User: The target is a DUF4440 domain-containing protein from Gammaproteobacteria: MKISSNLSLMRKEWCNAFYTLNIEQLDYLEADWFFSTNGIKFMYKKNQLHKLSVLRGQDASAFSQHKRTESNVEVRELGNLAAVSGVAFIVTPQGSKQINFVESWIKINDSWKLQFQSFEGEG

The starting antibody Fv, numbered sequentially along each chain, is: VH: QVQLVQSGAEVKKPGASVKVSCKAFGYIFTSRQIHWVRQAPGQGLEWVGWIDPGSGETNYAQKFQGRVTMTRDTSISTAYMELSRLRSDDTAVYYCARLAHLDPYHPGFGYWGQGTMVTVSS VL: DIQMTQSPSSVSASVGDRVTIACRASQSINDFLNWYQQRPGKAPQLLIYAADFLVSGVPSRFSGSGSGTDFTLTINSLQPEDFATYYCQQMYDIPTTFGGGTKLEIK

Modelled complex:
């Protein structure tokens, strides 16, 4: 495997922030124009952060037993842009879910920011 | 399969306390909050609060602050709601509920206990 | 607190009818709107979450719509087992609050 890069670290930080409902860290790691999509519906940054904030208030432990692992991860880093694709496996005590994903990152002021995620699944 | 089973009906006088239990089955008890919702006869639903069984942390609706205490016993996978200084308008069915596995952005009560009728009468 | 207003408070309808129930929030709740069915003497059951997604196992004759402040539950081709009270709920803000309910009576 390649030596861990700033991008690899930022990807891990984003996942940690997501599964711990760290809204402030997500805000930092996401570009101002961030969105996620399954090709049909779009979730823009403001709405995502708001929904996660609501979830944190209603069920702070929602993701405490979730474990994410990844396989077939491919990274294409071209200057200040990077694309990452792969398969994520989300495991909980009640079952597992497999998600095919693509994400786009951009380096701004020497810091990688997540631009968007596209995934295959129900959301 | 997830199941929440509550203690039986209670009749109390004004000024007394009541403690309702909710035993959880079919999932890891400490992994999800238990919420409490009440329903006065012929009336709608009113949220009382939640407990996190893992940490013991609680969150109560302002209306119940100072009168409600939520606890749990992790060894028997059971949550409790105690309401003190009862008055006649506390007469209601008290439900425990848990959020369902829905999409990661939307909460909703997918699992409910059968309800416990608490009657407060002089 | 966000108030949820349901209308009508009751509906009388026949098997096979189409029934529509309205729910209005006192402020925008985006799509954080759930619908519950409560049969007499039973606990509520979640039917719809996120305004328009059916919970697994809920018959397709149920549908939800709306966003922001105005929401609708529709039951197509009413069945005898649909006799119940229906509640909307916002989960946008704490405390979570419910509508006053709509009692559906079958003629």
């Amino acid at each position: 495997m390649k030596i861990s890069s700033n991008l690899s670290l930022m990807r891990k930080e984003w996942c940690n922030a997501f599964y711990t409902l760290n809204i402030e860290q997500l805000d930092y790691l996401e570009a101002d124009w961030f969105f996620s999509t399954n090709g049909i519906k779009f979730m823009y940054k403001k709405n995502q952060l708001h929904k996660l904030s609501v979830l944190r208030g209603q069920d702070a432990s929602a993701f405490s037993q979730h474990k994410r692992t990844e396989s077939n991860v491919e990274v294409r880093e071209l200057g200040n842009l990077a694309a990452v694709s792969g398969v994520a496996f989300i495991v909980t005590p009640q079952g597992s879910k497999q998600i095919n994903f693509v994400e786009s990152w951009i380096k701004i002021n020497d810091s990688w920011k997540l631009q968007f995620q596209s995934f295959e699944g129900e959301g | 399969q997830v199941q929440l089973v509550q203690s039986g009906a209670e009749v109390k006088k004004p000024g007394a306390s009541v403690k309702v239990s909710c035993k959880a089955f079919g999932y890891i008890f400490t992994s999800r909050q238990i919420h409490w919702v009440r329903q006065a006869p012929g009336q709608g639903l009113e949220w009382v609060g939640w407990i996190d069984p893992g940490s013991g942390e609680t969150n109560y609706a302002q209306k119940f602050q100072g009168r409600v205490t939520m606890t749990r016993d992790t060894s028997i996978s059971t949550a409790y709601m105690e309401l003190s200084r009862l008055r006649s308008d506390d007469t209601a069915v008290y439900y425990c509920a848990r959020l369902a596995h829905l999409d990661p952005y939307h909460p909703g009560f997918g699992y409910w206990g059968q309800g416990t009728m608490v009657t407060v009468s002089s | 607190d966000i108030q949820m207003t349901q209308s009508p408070s009751s509906v009388s309808a026949s098997v096979g009818d189409r029934v529509t129930i309205a729910c209005r929030a006192s402020q925008s709740i985006n799509d954080f709107l759930n619908w519950y069915q409560q049969r007499p003497g039973k606990a509520p059951q979640l039917l719809i979450y996120a305004a328009d997604f059916l919970v697994s196992g809920v018959p397709s004759r149920f549908s939800g719509s709306g966003s922001g402040t105005d929401f609708t539950l529709t039951i197509n081709s009413l069945q005898p087992e649909d006799f119940a009270t229906y509640y909307c709920q916002q989960m946008y803000d704490i405390p979570t609050t419910f509508g006053g309910g709509t009692k559906l009576e079958i003629k």

Reply: Every structure and effect described here is computationally predicted, not measured.

User: The first step changes Q to Y at VH position 33 and F to E at VL position 53, which touch target D59 and K41, respectively. Does binding get worse or better?

Reply: Far better, by prediction, making this the current lead. VH Y33 lies against target Q58, D59 and A60, with a backbone hydrogen bond to D59. VL E53 forms a salt bridge with target K41, despite sitting near target E122. Broader packing and charge pairing may both contribute.

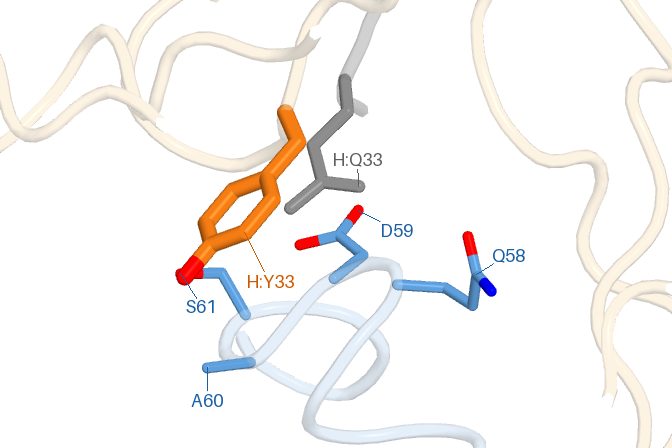
Q (gray) to Y (orange) at VH position 33, with target Q58, D59, A60 and S61 in blue. Throughout, dashed lines are the polar contacts of just the one model drawn; a bond that most other predictions lack is treated as absent in the text.

User: Is Y to N at VH position 33, with M to R at VL position 91, preferable? Both old residues contact target Q58.

Reply: No, the current lead is predicted to bind far better. The variant has no reliably modelled pose, so contacts cannot explain why.

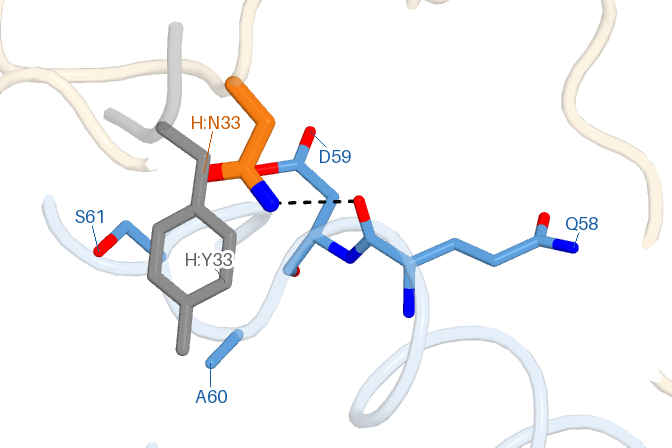
Y to N at VH position 33, beside target Q58, D59 and A60.

User: VL F32 rests on target K51 and V54, while VL T96 grazes target Q58. With F to Y at position 32 and T to Y at position 96, is the complex more or less stable?

Reply: Much less stable, in the prediction. VL Y32 keeps the same partners, and VL Y96 meets target Q58 and hydrogen-bonds to the G57 backbone. VH H35 and L99 lose packing on target Q58 and D59, respectively, so crowding is possible.

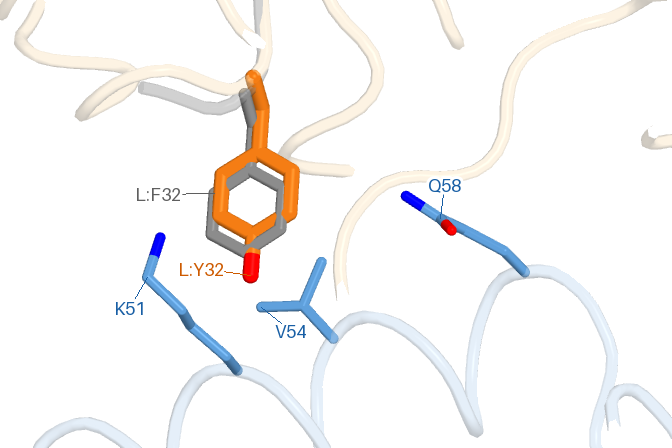
F to Y at VL position 32, beside target K51, V54 and Q58.

User: VH Y105 nestles among target M43, Q48, K51 and L52, and VL Y92 hydrogen-bonds to target H50. Does Y to R at VH position 105, with Y to P at VL position 92, weaken binding?

Reply: Yes, predicted binding is far weaker, and no dependable pose emerges. Arginine may suit that partly hydrophobic, lysine-bordered patch poorly, and proline could distort its loop.

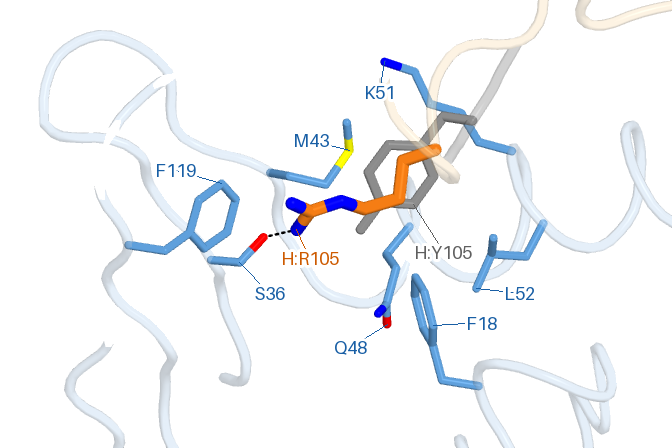
Y to R at VH position 105, beside target M43, Q48, K51 and L52.

User: In VL, take F to L at position 32, which touches target K51 and V54, and Y to H at position 92, which touches target H50. Worse or better?

Reply: Most likely neither, so the current lead stays. VL L32 retains only target V54, while VL H92 preserves the packing and hydrogen bond with target H50. One polar ring apparently can replace another there.

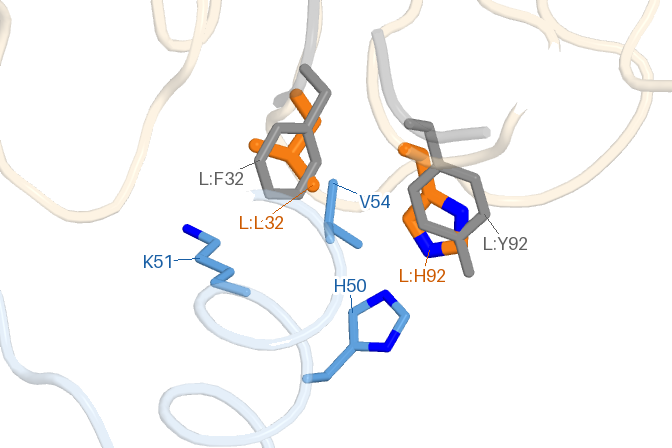
Y to H at VL position 92 and F to L at VL position 32, beside target H50, K51 and V54.

User: VH R32 forms a salt bridge with target D59, which VH Y33 also touches. Would R to Q at position 32, with Y to N at position 33, be preferred?

Reply: No, the current lead is expected to bind better. VH N33 still holds target D59, but VH Q32 hardly reaches the target. The missing salt bridge is a plausible cause.

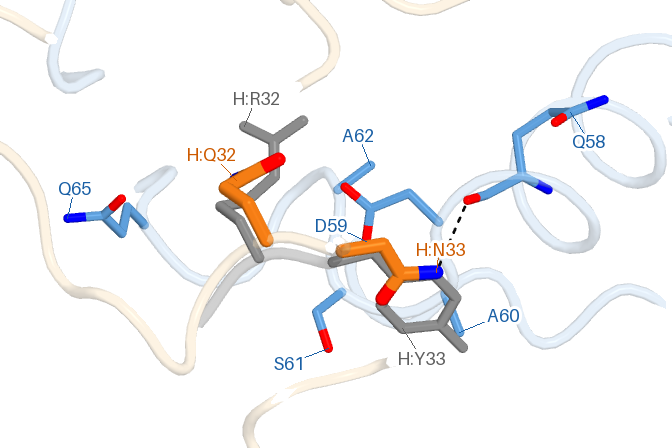
R to Q at VH position 32 and Y to N at VH position 33, beside target Q58, D59 and A62.

User: In VH, consider R to Y at position 32, the partner of target D59, and Y to R at position 105, which sits against target M43 and L52. More or less stable?

Reply: Far less stable, as modelled, without a trustworthy pose. Both variants carrying VH R105 fare badly, suggesting the tyrosine matters, though neither isolates it.

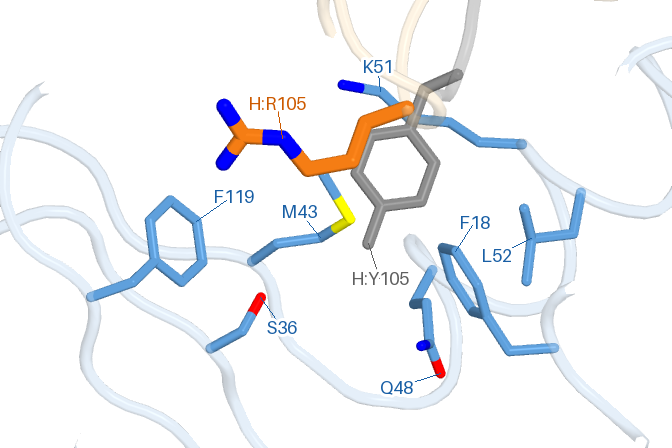
Y to R at VH position 105, beside target F18, M43 and L52.

User: VH Y33 covers target Q58 through A60, and VH H101 hydrogen-bonds to target H66. Does Y to N at position 33, with H to L at position 101, bind less well?

Reply: No, about as well, by prediction, and the current lead stands. VH L101 trades target H66 for the hydrophobic L55, A62 and F63, while VH N33 packs only against target D59. Gains and losses may balance.

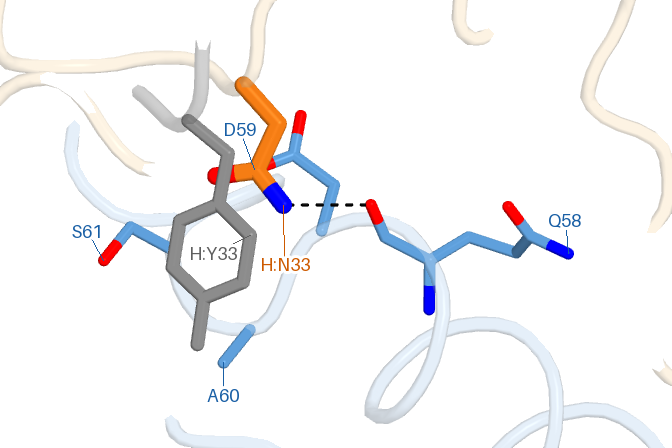
Y to N at VH position 33, near target Q58 through S61.

User: VH Y27 skims target Q65, and VH S31 hydrogen-bonds to it. Is binding worse or better with Y to T at position 27 and S to H at position 31?

Reply: Worse, the prediction says. VH T27 takes over the hydrogen bond, and VH H31 leans on target S64 and Q65. These contacts do not clearly explain the decline.

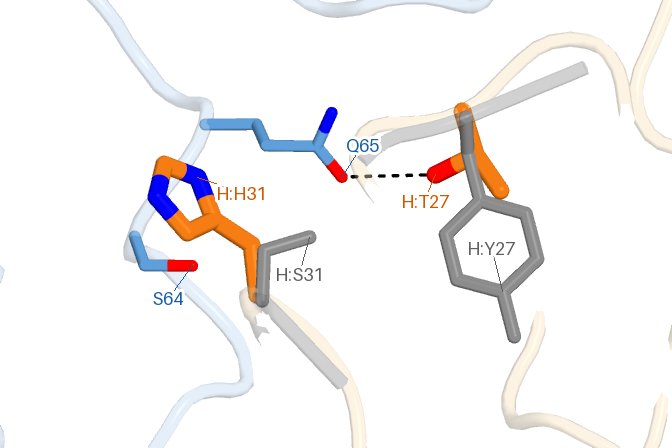
S to H at VH position 31 and Y to T at VH position 27, beside target S64 and Q65.

User: Is Y to N at VH position 33 preferable alone, replacing the ring against target Q58 through A60?

Reply: No, neither is predicted to bind better, so tyrosine stays. VH N33 keeps the backbone hydrogen bond to target D59 and bonds to the Q58 backbone, perhaps offsetting lost packing. This points to VL R91 and VH Q32 as the likely liabilities in the second and sixth steps.

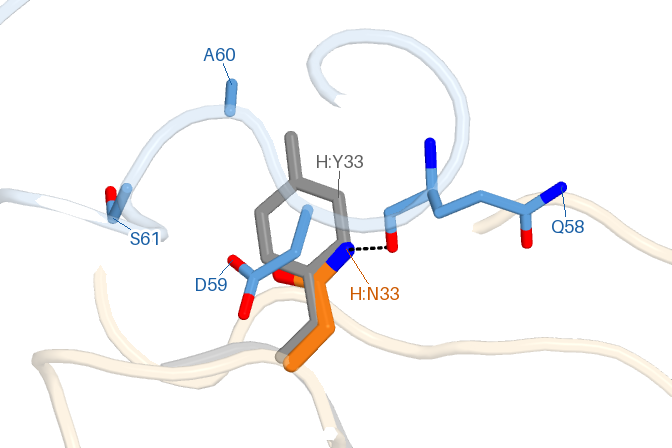
Y to N at VH position 33, with target Q58, D59, A60 and S61.

User: VL N30 hydrogen-bonds to target N47. With N to D at position 30, is the complex more or less stable?

Reply: More stable, as computed, and this becomes the current lead. VL D30 forms a salt bridge with target K51, probably benefiting from added charge in a nearly unchanged shape.

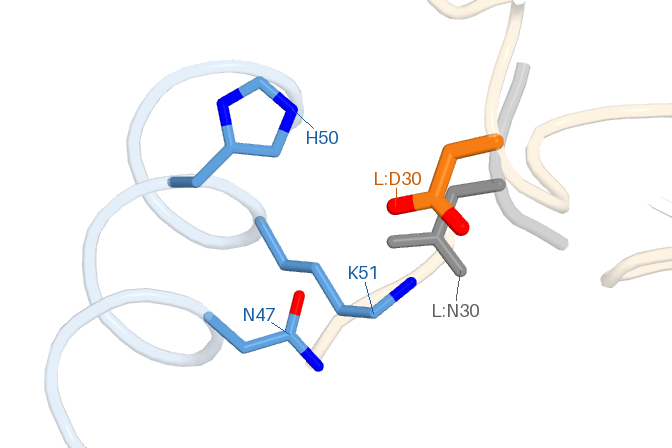
N to D at VL position 30, beside target N47, H50 and K51.

User: VH H101 contacts target H66, and VL F32 contacts target K51 and V54. Does H to L at VH position 101, with F to D at VL position 32, weaken binding?

Reply: No, predicted binding improves, and both mutations join the current lead. VH L101 settles against target L55, A62 and F63, while VL D32 adds a salt bridge to target K51. The leucine brings no net gain in its earlier pairing, hinting that the charge helps, but neither mutation is tested alone.

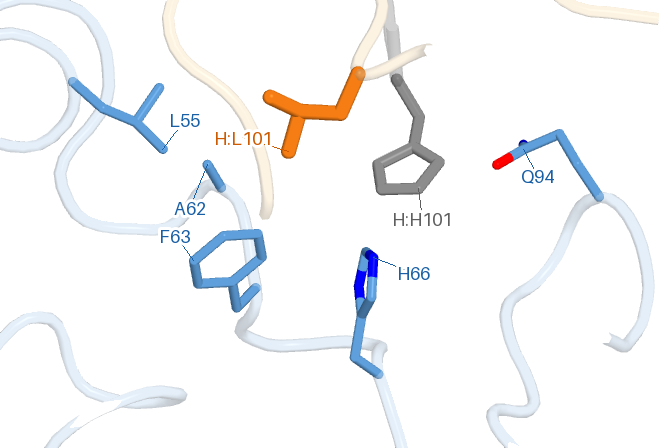
H to L at VH position 101, beside target L55, A62, F63 and H66.

User: VH Y33 now also hydrogen-bonds to the backbone of target A60. Is Y to H at position 33 worse or better?

Reply: Most likely neither, so the current lead is unchanged. VH H33 loses target A60 but packs and hydrogen-bonds with Q58 and D59. Like asparagine, it seems to satisfy this stretch with less bulk.

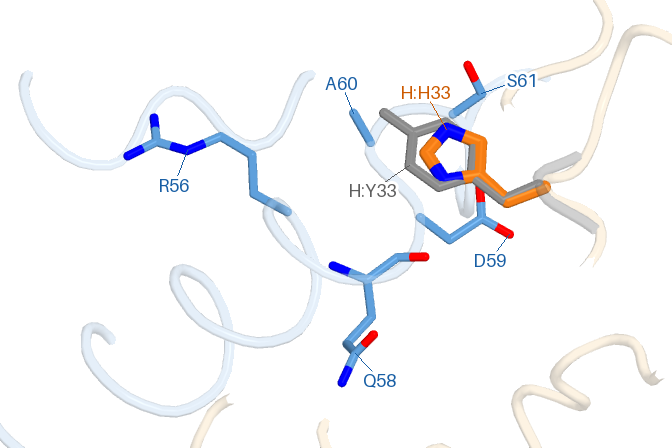
Y to H at VH position 33, beside target Q58, D59 and A60.

User: VH Y111 just brushes target Q94, and VL I94 rests on target G57 and Q58. Would Y to W at VH position 111, with I to W at VL position 94, be preferred?

Reply: No, the current lead has better predicted binding. VH W111 finds no lasting contact. VL W94 keeps target G57 and Q58, but VH W50 loses its packing on both, suggesting the bulky rings compete for space.

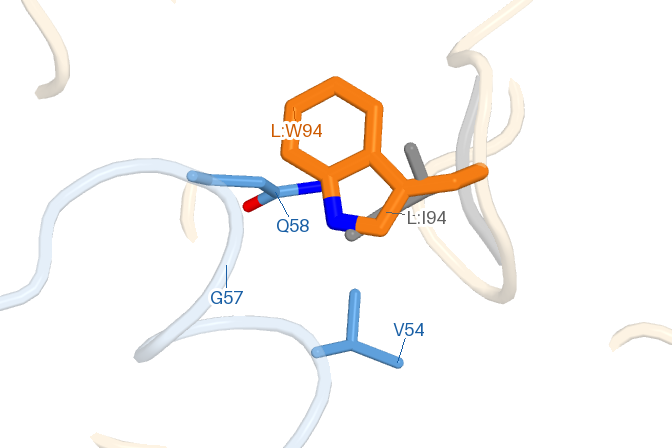
I to W at VL position 94, beside target V54, G57 and Q58.

User: VL D30 engages target N47 and K51. Does D to N at position 30 bind less well?

Reply: Yes, less well, as modelled. VL N30 keeps the hydrogen bond to target N47 but loses the K51 salt bridge, again suggesting that the charge matters.

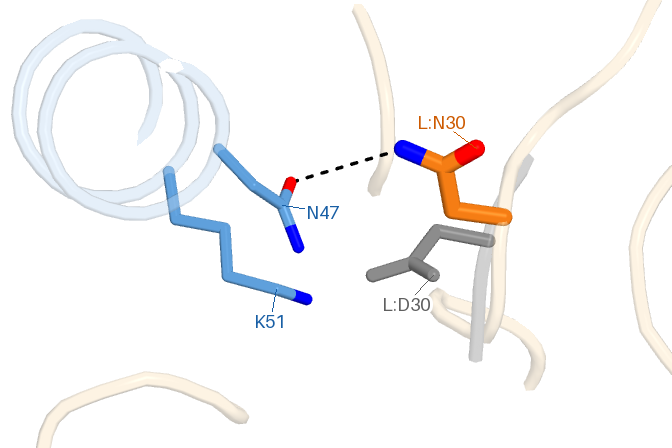
D to N at VL position 30, beside target N47 and K51.

User: Which design ranks best overall, and what does this target want?

Reply: The best carries VH Y33 and L101 with VL D30, D32 and E53, and is predicted to bind far better than the start: VH: QVQLVQSGAEVKKPGASVKVSCKAFGYIFTSRYIHWVRQAPGQGLEWVGWIDPGSGETNYAQKFQGRVTMTRDTSISTAYMELSRLRSDDTAVYYCARLALLDPYHPGFGYWGQGTMVTVSS VL: DIQMTQSPSSVSASVGDRVTIACRASQSIDDDLNWYQQRPGKAPQLLIYAADELVSGVPSRFSGSGSGTDFTLTINSLQPEDFATYYCQQMYDIPTTFGGGTKLEIK

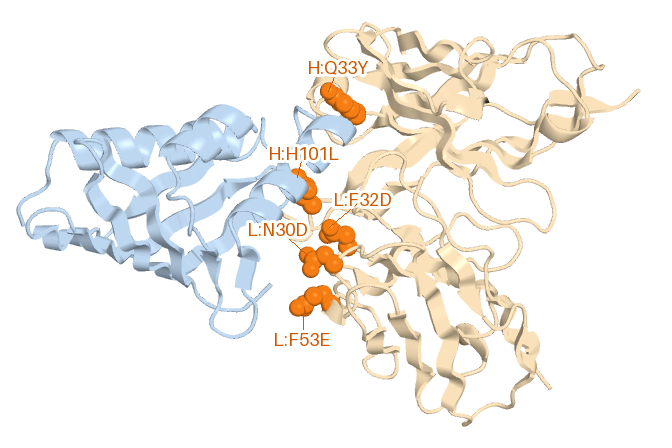
The final complex, with the target pale blue, the binder pale orange and side chains that differ from the start as orange spheres.

The predictions favor complementary charges: aspartates at VL positions 30 to 32 around target K51, acidic VL positions 52 and 53 facing target K41, and VH R32 opposite target D59. The evidence is cleanest for VL D30.

They also favor keeping VH Y105 against target F18, M43 and L52, while leucine at VH position 101 fits the hydrophobic patch around target F63. VH position 33 accepts tyrosine, histidine or asparagine along target Q58 and D59, and VL position 92 appears to suit a polar ring beside target H50.

They disfavor arginine at VH position 105 or VL position 91, proline at VL position 92, and extra bulk at VL positions 94 and 96, although each of those warnings rests on paired mutations.